User: What chemical problem does this site pose? The target is the PEP-utilising enzyme mobile domain-containing protein from Bacteria candidate phyla, possibly one domain of it: MQQIKGFAGSQGSVTDIARVLLDINEIGKFEAGNILVTVSTSPQWTPIMRLASAIVTDIGGSLSHAAIVSREFGIPAVVGTKKATKTIKDGQKITVDGSKGIVYLS
The starting antibody Fv, heavy chain then light chain: VH: EVQLVESGGGLVQPGGSLRLSCAASGFSISDYSIHWVRQAPGKGLEWVARIRPGSGSTRYADSVKGRFTISADTSKNTAYLQMNSLRAEDTAVYYCAKVDSDGAIPGLAVWGQGTLVTVSS VL: DIQMTQSPSSLSASVGDRVTITCRASQDLGGLDDNPVAWYQQKPGKAPKLLIYWASKLQSGVPSRFSGSGSGTDFTLTISSLQPEDFATYYCQQSTPFTITFGQGTKVEIK

Reply: The site mixes two characters. Target D16 and E31 offer negative charge, but target R19, K29 and K93 put positive charge close by. Next to them lies a greasier patch around target P47, L51 and A52, edged by the charged R50. A binder has to match charge on one side and bury nonpolar surface on the other. In the baseline, the heavy chain covers the acids and the light chain covers the patch. Numbering runs sequentially along each chain. Both the structures and the binding effects discussed here are computed from models, and no experiment has tested them.

User: Is heavy-chain G54Q with S57T, both in CDR-H2, a gain-of-affinity substitution pair?

Reply: No, it is predicted to reduce affinity, so the baseline stays. G54 only grazes target I17, while the S57 side chain hydrogen-bonds to target D16. The variant has no reliable modelled pose, so its new contacts can't be read. Threonine's extra bulk may disturb the D16 contact, but the pair doesn't show which substitution is at fault.

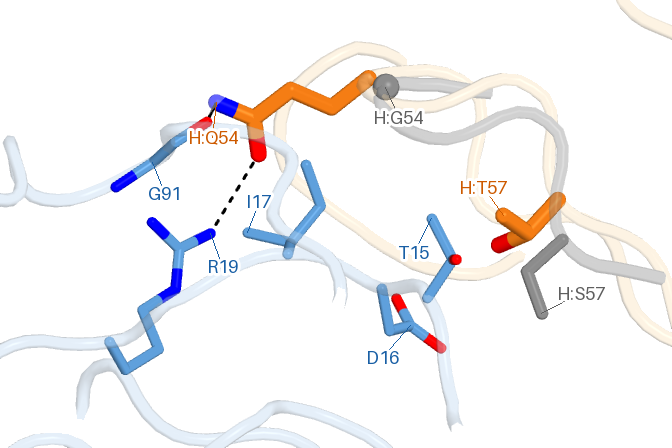
Heavy-chain G54Q and S57T near target D16, I17, R19 and G91, with old side chains gray, new ones orange and target residues blue. The close-ups each come from a single predicted structure, whose polar contacts are dashed; only those that persist from model to model count as bonds in the text.

User: What is the expected affinity change for the light-chain P36K and P97F variant?

Reply: A large decrease, so neither is kept. P36 in CDR-L1 rests on target R50 and L51; P97 in CDR-L3 covers L51, A52 and S53. The model finds no dependable placement for the replacements. Lysine probably suits this spot poorly, being a positive charge beside R50, though the phenylalanine could be equally responsible.

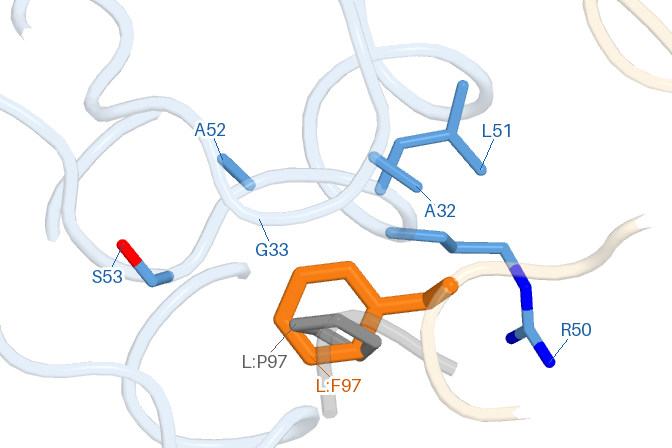
Light-chain P97F near target R50, L51, A52 and S53.

User: Would the heavy-chain D102N variant, in CDR-H3, be a stronger or a weaker candidate for binding the target?

Reply: Much weaker, by prediction, and the baseline is unchanged. D102 makes only slight contact with target G28, and the variant's pose is too uncertain to compare. The substitution removes a negative charge, but the contacts don't explain so large a drop.

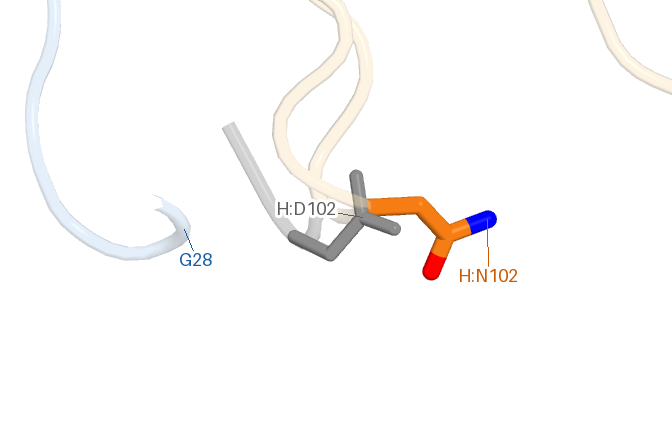
Heavy-chain D102N near target G28.

User: Does heavy-chain S55Y, in CDR-H2, leave binding intact?

Reply: No, it is predicted to impair binding badly, and S55 stays. This serine sits tightly against the target: it hydrogen-bonds to D16, touches D16 and I17, and makes a backbone hydrogen bond to K93. No trustworthy pose emerges with tyrosine. The likely reason is size, since a large aromatic ring has little room where a small side chain fits so closely.

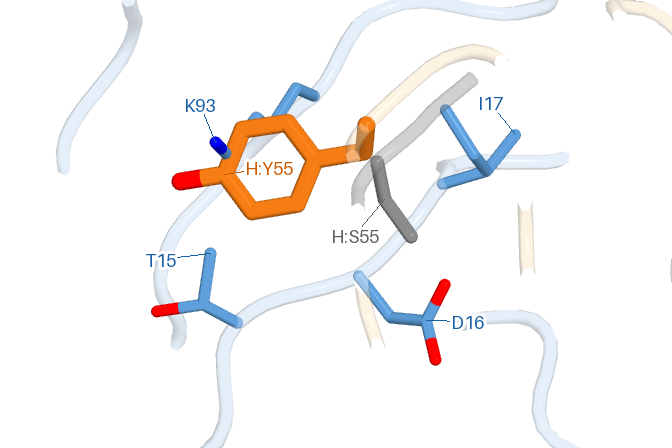
Heavy-chain S55Y, laid onto the earlier design's pose, near target D16, I17 and K93.

User: Consider four together: heavy-chain D31N and R52P, with light-chain L29S and F98L. What would you expect them to do to the strength of binding, if anything?

Reply: Probably weaken it greatly, so none is carried forward. R52 in CDR-H2 forms salt bridges with target D16 and E31, and its side chain hydrogen-bonds to the backbone of A32. L29 in CDR-L1 touches target R50 and F98 in CDR-L3 touches S53, while D31 in CDR-H1 has only marginal contact. The variant's contacts can't be resolved. Proline cannot replace arginine's positive charge, a plausible cause, but the four aren't separated.

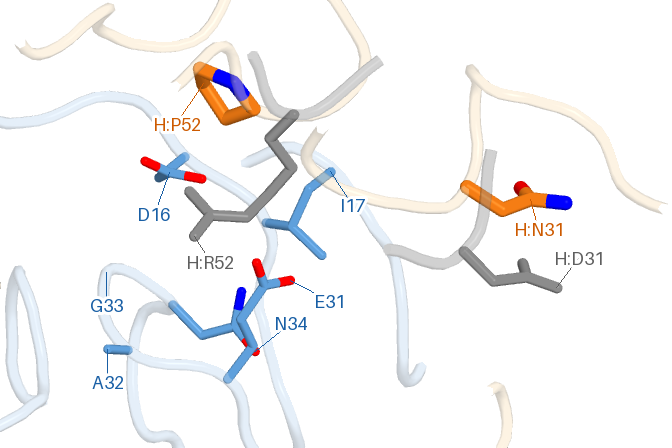
Heavy-chain R52P and D31N near target D16, I17, E31 and A32.

User: Is the combination of heavy-chain R52G, S57F and G103K with light-chain G30R a gain-of-affinity variant?

Reply: No, it is predicted to reduce affinity sharply, and the baseline holds. R52 and S57 both engage target D16, G103 in CDR-H3 shares a backbone-to-backbone hydrogen bond with target G28, and G30 in CDR-L1 has no lasting contact. The model offers no clear pose for the variant. R52G again removes the charge that pairs with D16 and E31, which may matter most, but no single substitution can be blamed.

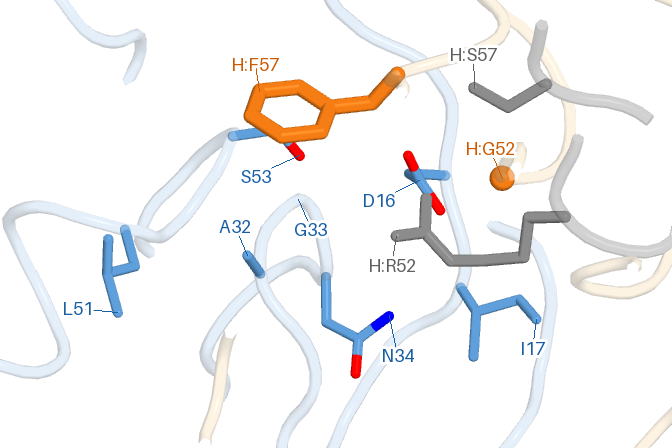
Heavy-chain R52G and S57F near target D16, I17, A32 and G33.

User: What is the expected affinity change for heavy-chain S57T with light-chain P97K?

Reply: A large decrease, so both original residues remain. S57 hydrogen-bonds to target D16, and P97 lies over L51, A52 and S53. The new arrangement is unresolved. Placing lysine's charge over that mostly nonpolar surface is a reasonable explanation, although S57T may contribute.

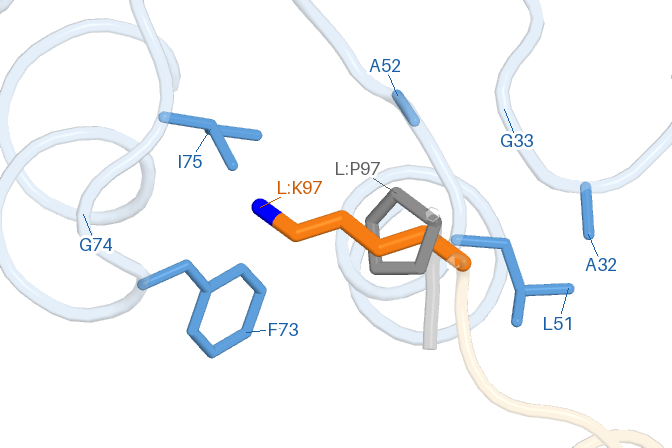
Light-chain P97K near target L51, A52, G74 and I75.

User: Would a variant with heavy-chain G54Q, D102N and G103K plus light-chain T96G be a stronger or a weaker candidate?

Reply: Stronger, by prediction, and all four substitutions join the baseline. Q54 now touches target I17 and hydrogen-bonds to R19 and to the backbone of G91, where glycine had no side chain to offer. K103 keeps the backbone bond to G28 and adds contact with K29 and E31, despite having R19's like charge nearby. N102 and G96 still make only faint contacts. Q54's polar reach is a likely contributor, but the gain belongs to the group.

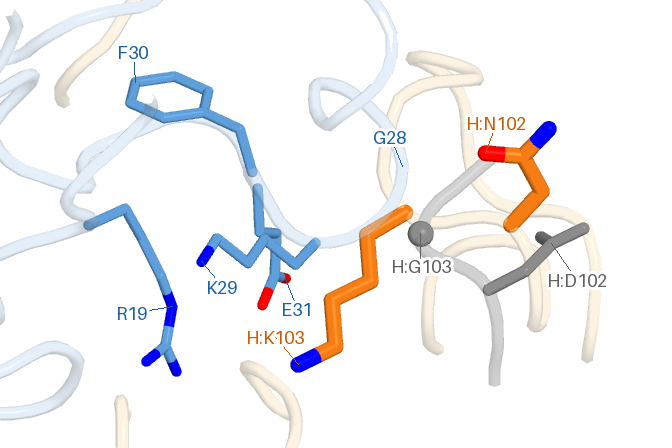
Heavy-chain G103K and D102N near target R19, G28, K29 and E31.

User: On that new baseline, does heavy-chain N102Y leave binding intact?

Reply: No, it is predicted to impair binding severely, so N102 stays. Asparagine barely meets target G28, and the tyrosine variant yields no definite pose. A bulky ring may simply be too large for this part of CDR-H3.

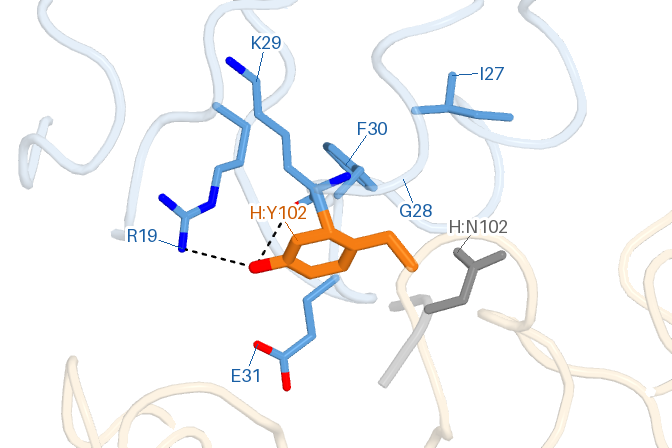
Heavy-chain N102Y near target G28, K29, F30 and E31.

User: And light-chain S95T, in CDR-L3: what would you expect it to do to the strength of binding, if anything?

Reply: Probably strengthen it, so T95 enters the baseline. S95 only brushes target L51, whereas T95 makes full contact with it. Threonine's additional methyl group plausibly gives that leucine more nonpolar surface to meet.

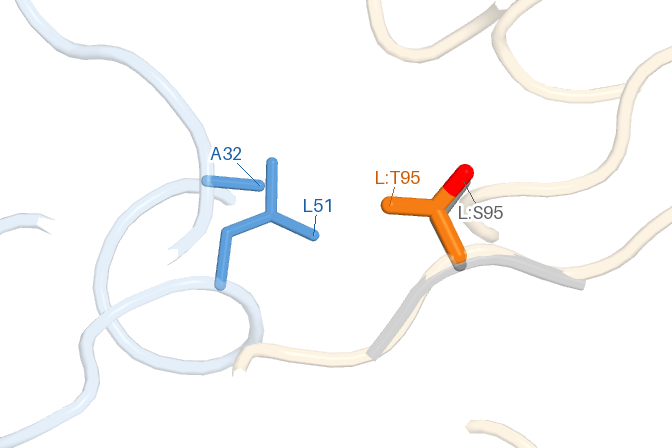
Light-chain S95T near target A32 and L51.

User: Is heavy-chain K103L with light-chain G96D a gain-of-affinity pair?

Reply: No, it is predicted to reduce affinity greatly, and K103 and G96 remain. L103 still touches target K29 and E31 and even shows a backbone bond to G28, while D96 loses G96's faint contact with A32. Those contacts don't account for the size of the drop, and the pair leaves the cause open.

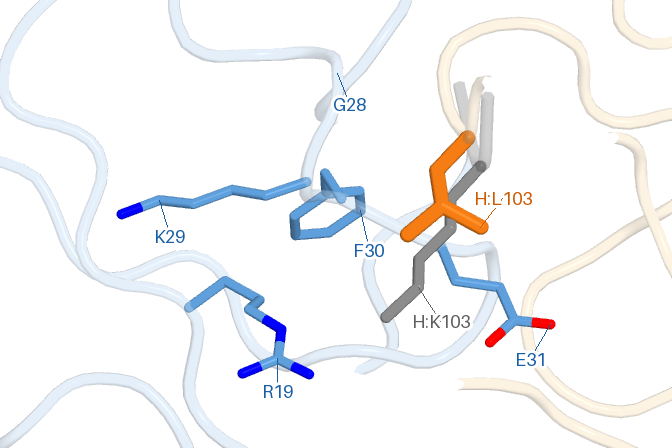
Heavy-chain K103L near target R19, G28, K29 and E31.

User: What is the expected affinity change for heavy-chain S33A, in CDR-H1?

Reply: An increase, so A33 is carried forward. S33 bonds to target E31 through both its backbone and its side chain; A33 keeps only the backbone bond. Perhaps the serine hydroxyl cost more to strip of water than its bond repaid, but the contacts alone don't show why losing it helps.

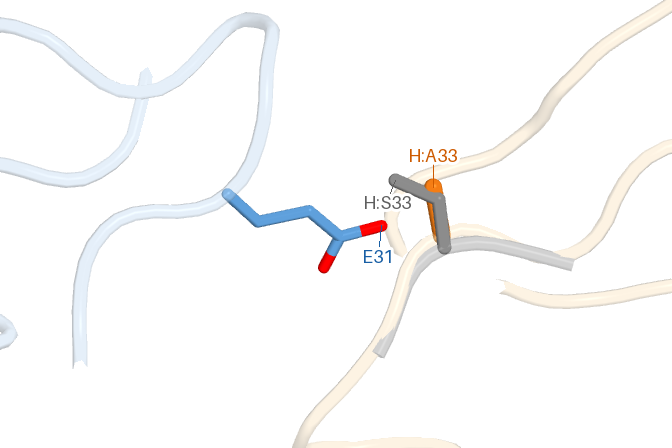
Heavy-chain S33A near target E31.

User: Would the light-chain P97A variant be a stronger or a weaker candidate for binding the target?

Reply: Much weaker, by prediction, and P97 stays. Proline covers target L51 and A52; alanine touches only S53, and neighbouring T95 loses its contact with L51 as well. Alanine's smaller nonpolar surface probably leaves the patch under-covered.

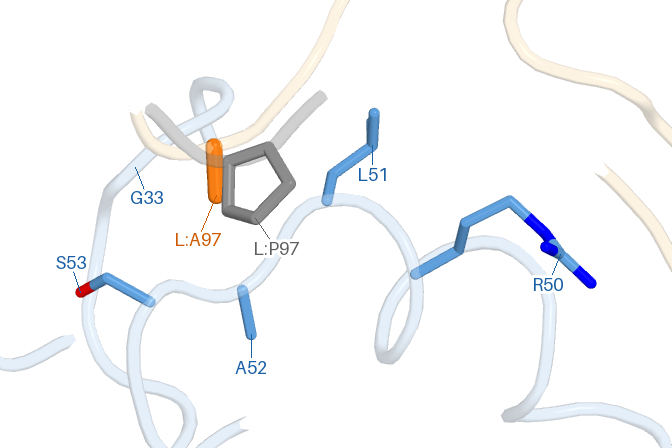
Light-chain P97A near target R50, L51, A52 and S53.

User: Does heavy-chain P106K, in CDR-H3, leave binding intact?

Reply: No, it is predicted to impair binding strongly, so P106 is retained. The proline rests against target L51, and no secure pose is found for the lysine. A charged side chain is a poor partner for leucine, which likely explains the loss.

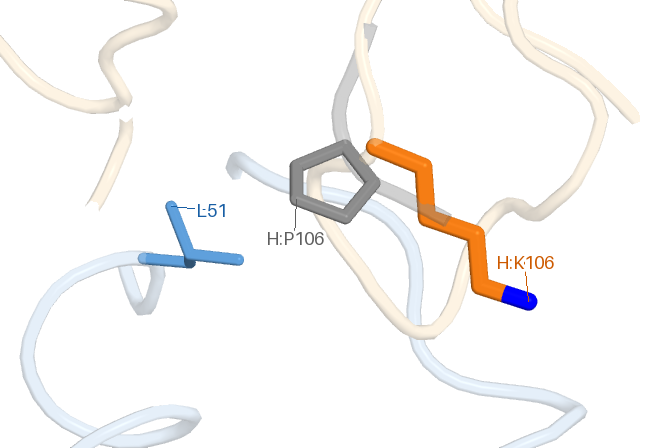
Heavy-chain P106K, laid onto the earlier design's pose, near target L51.

User: What would you expect heavy-chain N102S to do to the strength of binding, if anything?

Reply: Probably nothing, and the baseline keeps N102. Asparagine's contact with target G28 is marginal, and serine has no stable contact at all. With so little at stake, one small polar residue seems to serve as well as the other.

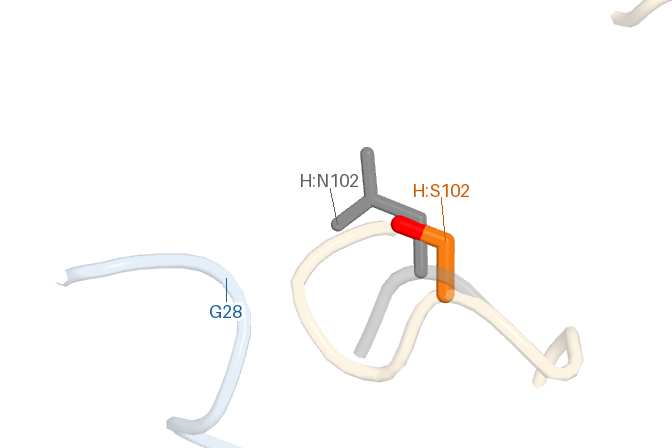
Heavy-chain N102S near target G28.

User: Is light-chain N35S with F98Y a gain-of-affinity pair?

Reply: Yes, affinity is predicted to improve, and both are adopted. Position 35 in CDR-L1 has no steady target contact before or after. Y98 keeps F98's contacts with target V14 and S53, adds I75, and hydrogen-bonds to the backbone of S53. The tyrosine hydroxyl probably helps, though the pair doesn't isolate it.

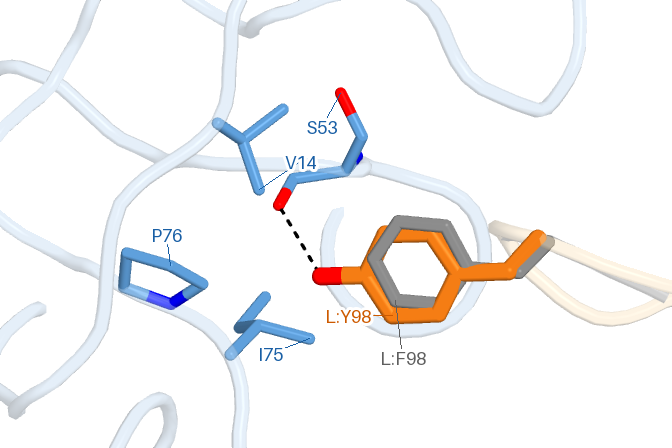
Light-chain F98Y near target V14, S53, I75 and P76.

User: Which design is best overall, and what does it contain?

Reply: This last one, predicted to bind far better than the start. It carries heavy-chain S33A, G54Q, D102N and G103K, and light-chain N35S, S95T, T96G and F98Y: VH: EVQLVESGGGLVQPGGSLRLSCAASGFSISDYAIHWVRQAPGKGLEWVARIRPQSGSTRYADSVKGRFTISADTSKNTAYLQMNSLRAEDTAVYYCAKVDSNKAIPGLAVWGQGTLVTVSS VL: DIQMTQSPSSLSASVGDRVTITCRASQDLGGLDDSPVAWYQQKPGKAPKLLIYWASKLQSGVPSRFSGSGSGTDFTLTISSLQPEDFATYYCQQTGPYTITFGQGTKVEIK

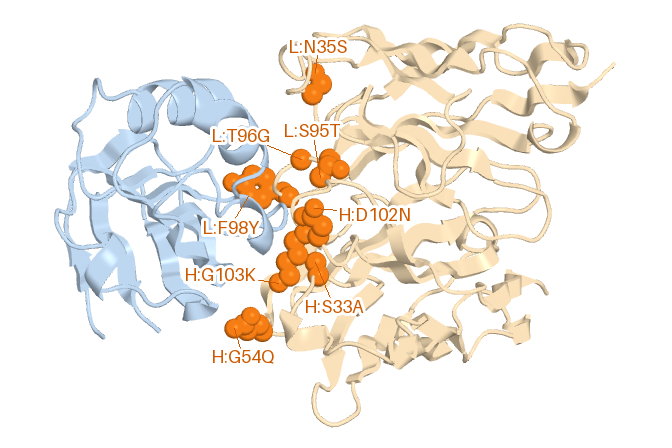
The whole final complex, target pale blue and binder pale orange, with side chains that differ from the start as orange spheres.

User: So what does this target want from a binder?

Reply: The predictions favor positive charge facing target D16 and E31: heavy-chain R50 and R52 form salt bridges there, and both variants that lost R52 fell far, though in mixed company. Beside them, S55 should stay small, and S57 is best left alone, since every variant changing it did worse, always alongside other substitutions. Q54 and K103 came in with a winning group, so their individual value is likely but unproven.

Around target L51, they favor compact, uncharged side chains: P97 and P106 in particular, with T95 adding contact. Lysine is best avoided here. At light-chain 98, an aromatic residue able to hydrogen-bond looks best. Heavy-chain 33 prefers alanine to serine, a reminder that an extra hydrogen bond doesn't always pay. Heavy-chain 102 accepts asparagine or serine in the improved design but not tyrosine; why D102N fails alone yet is tolerated within a group remains unexplained.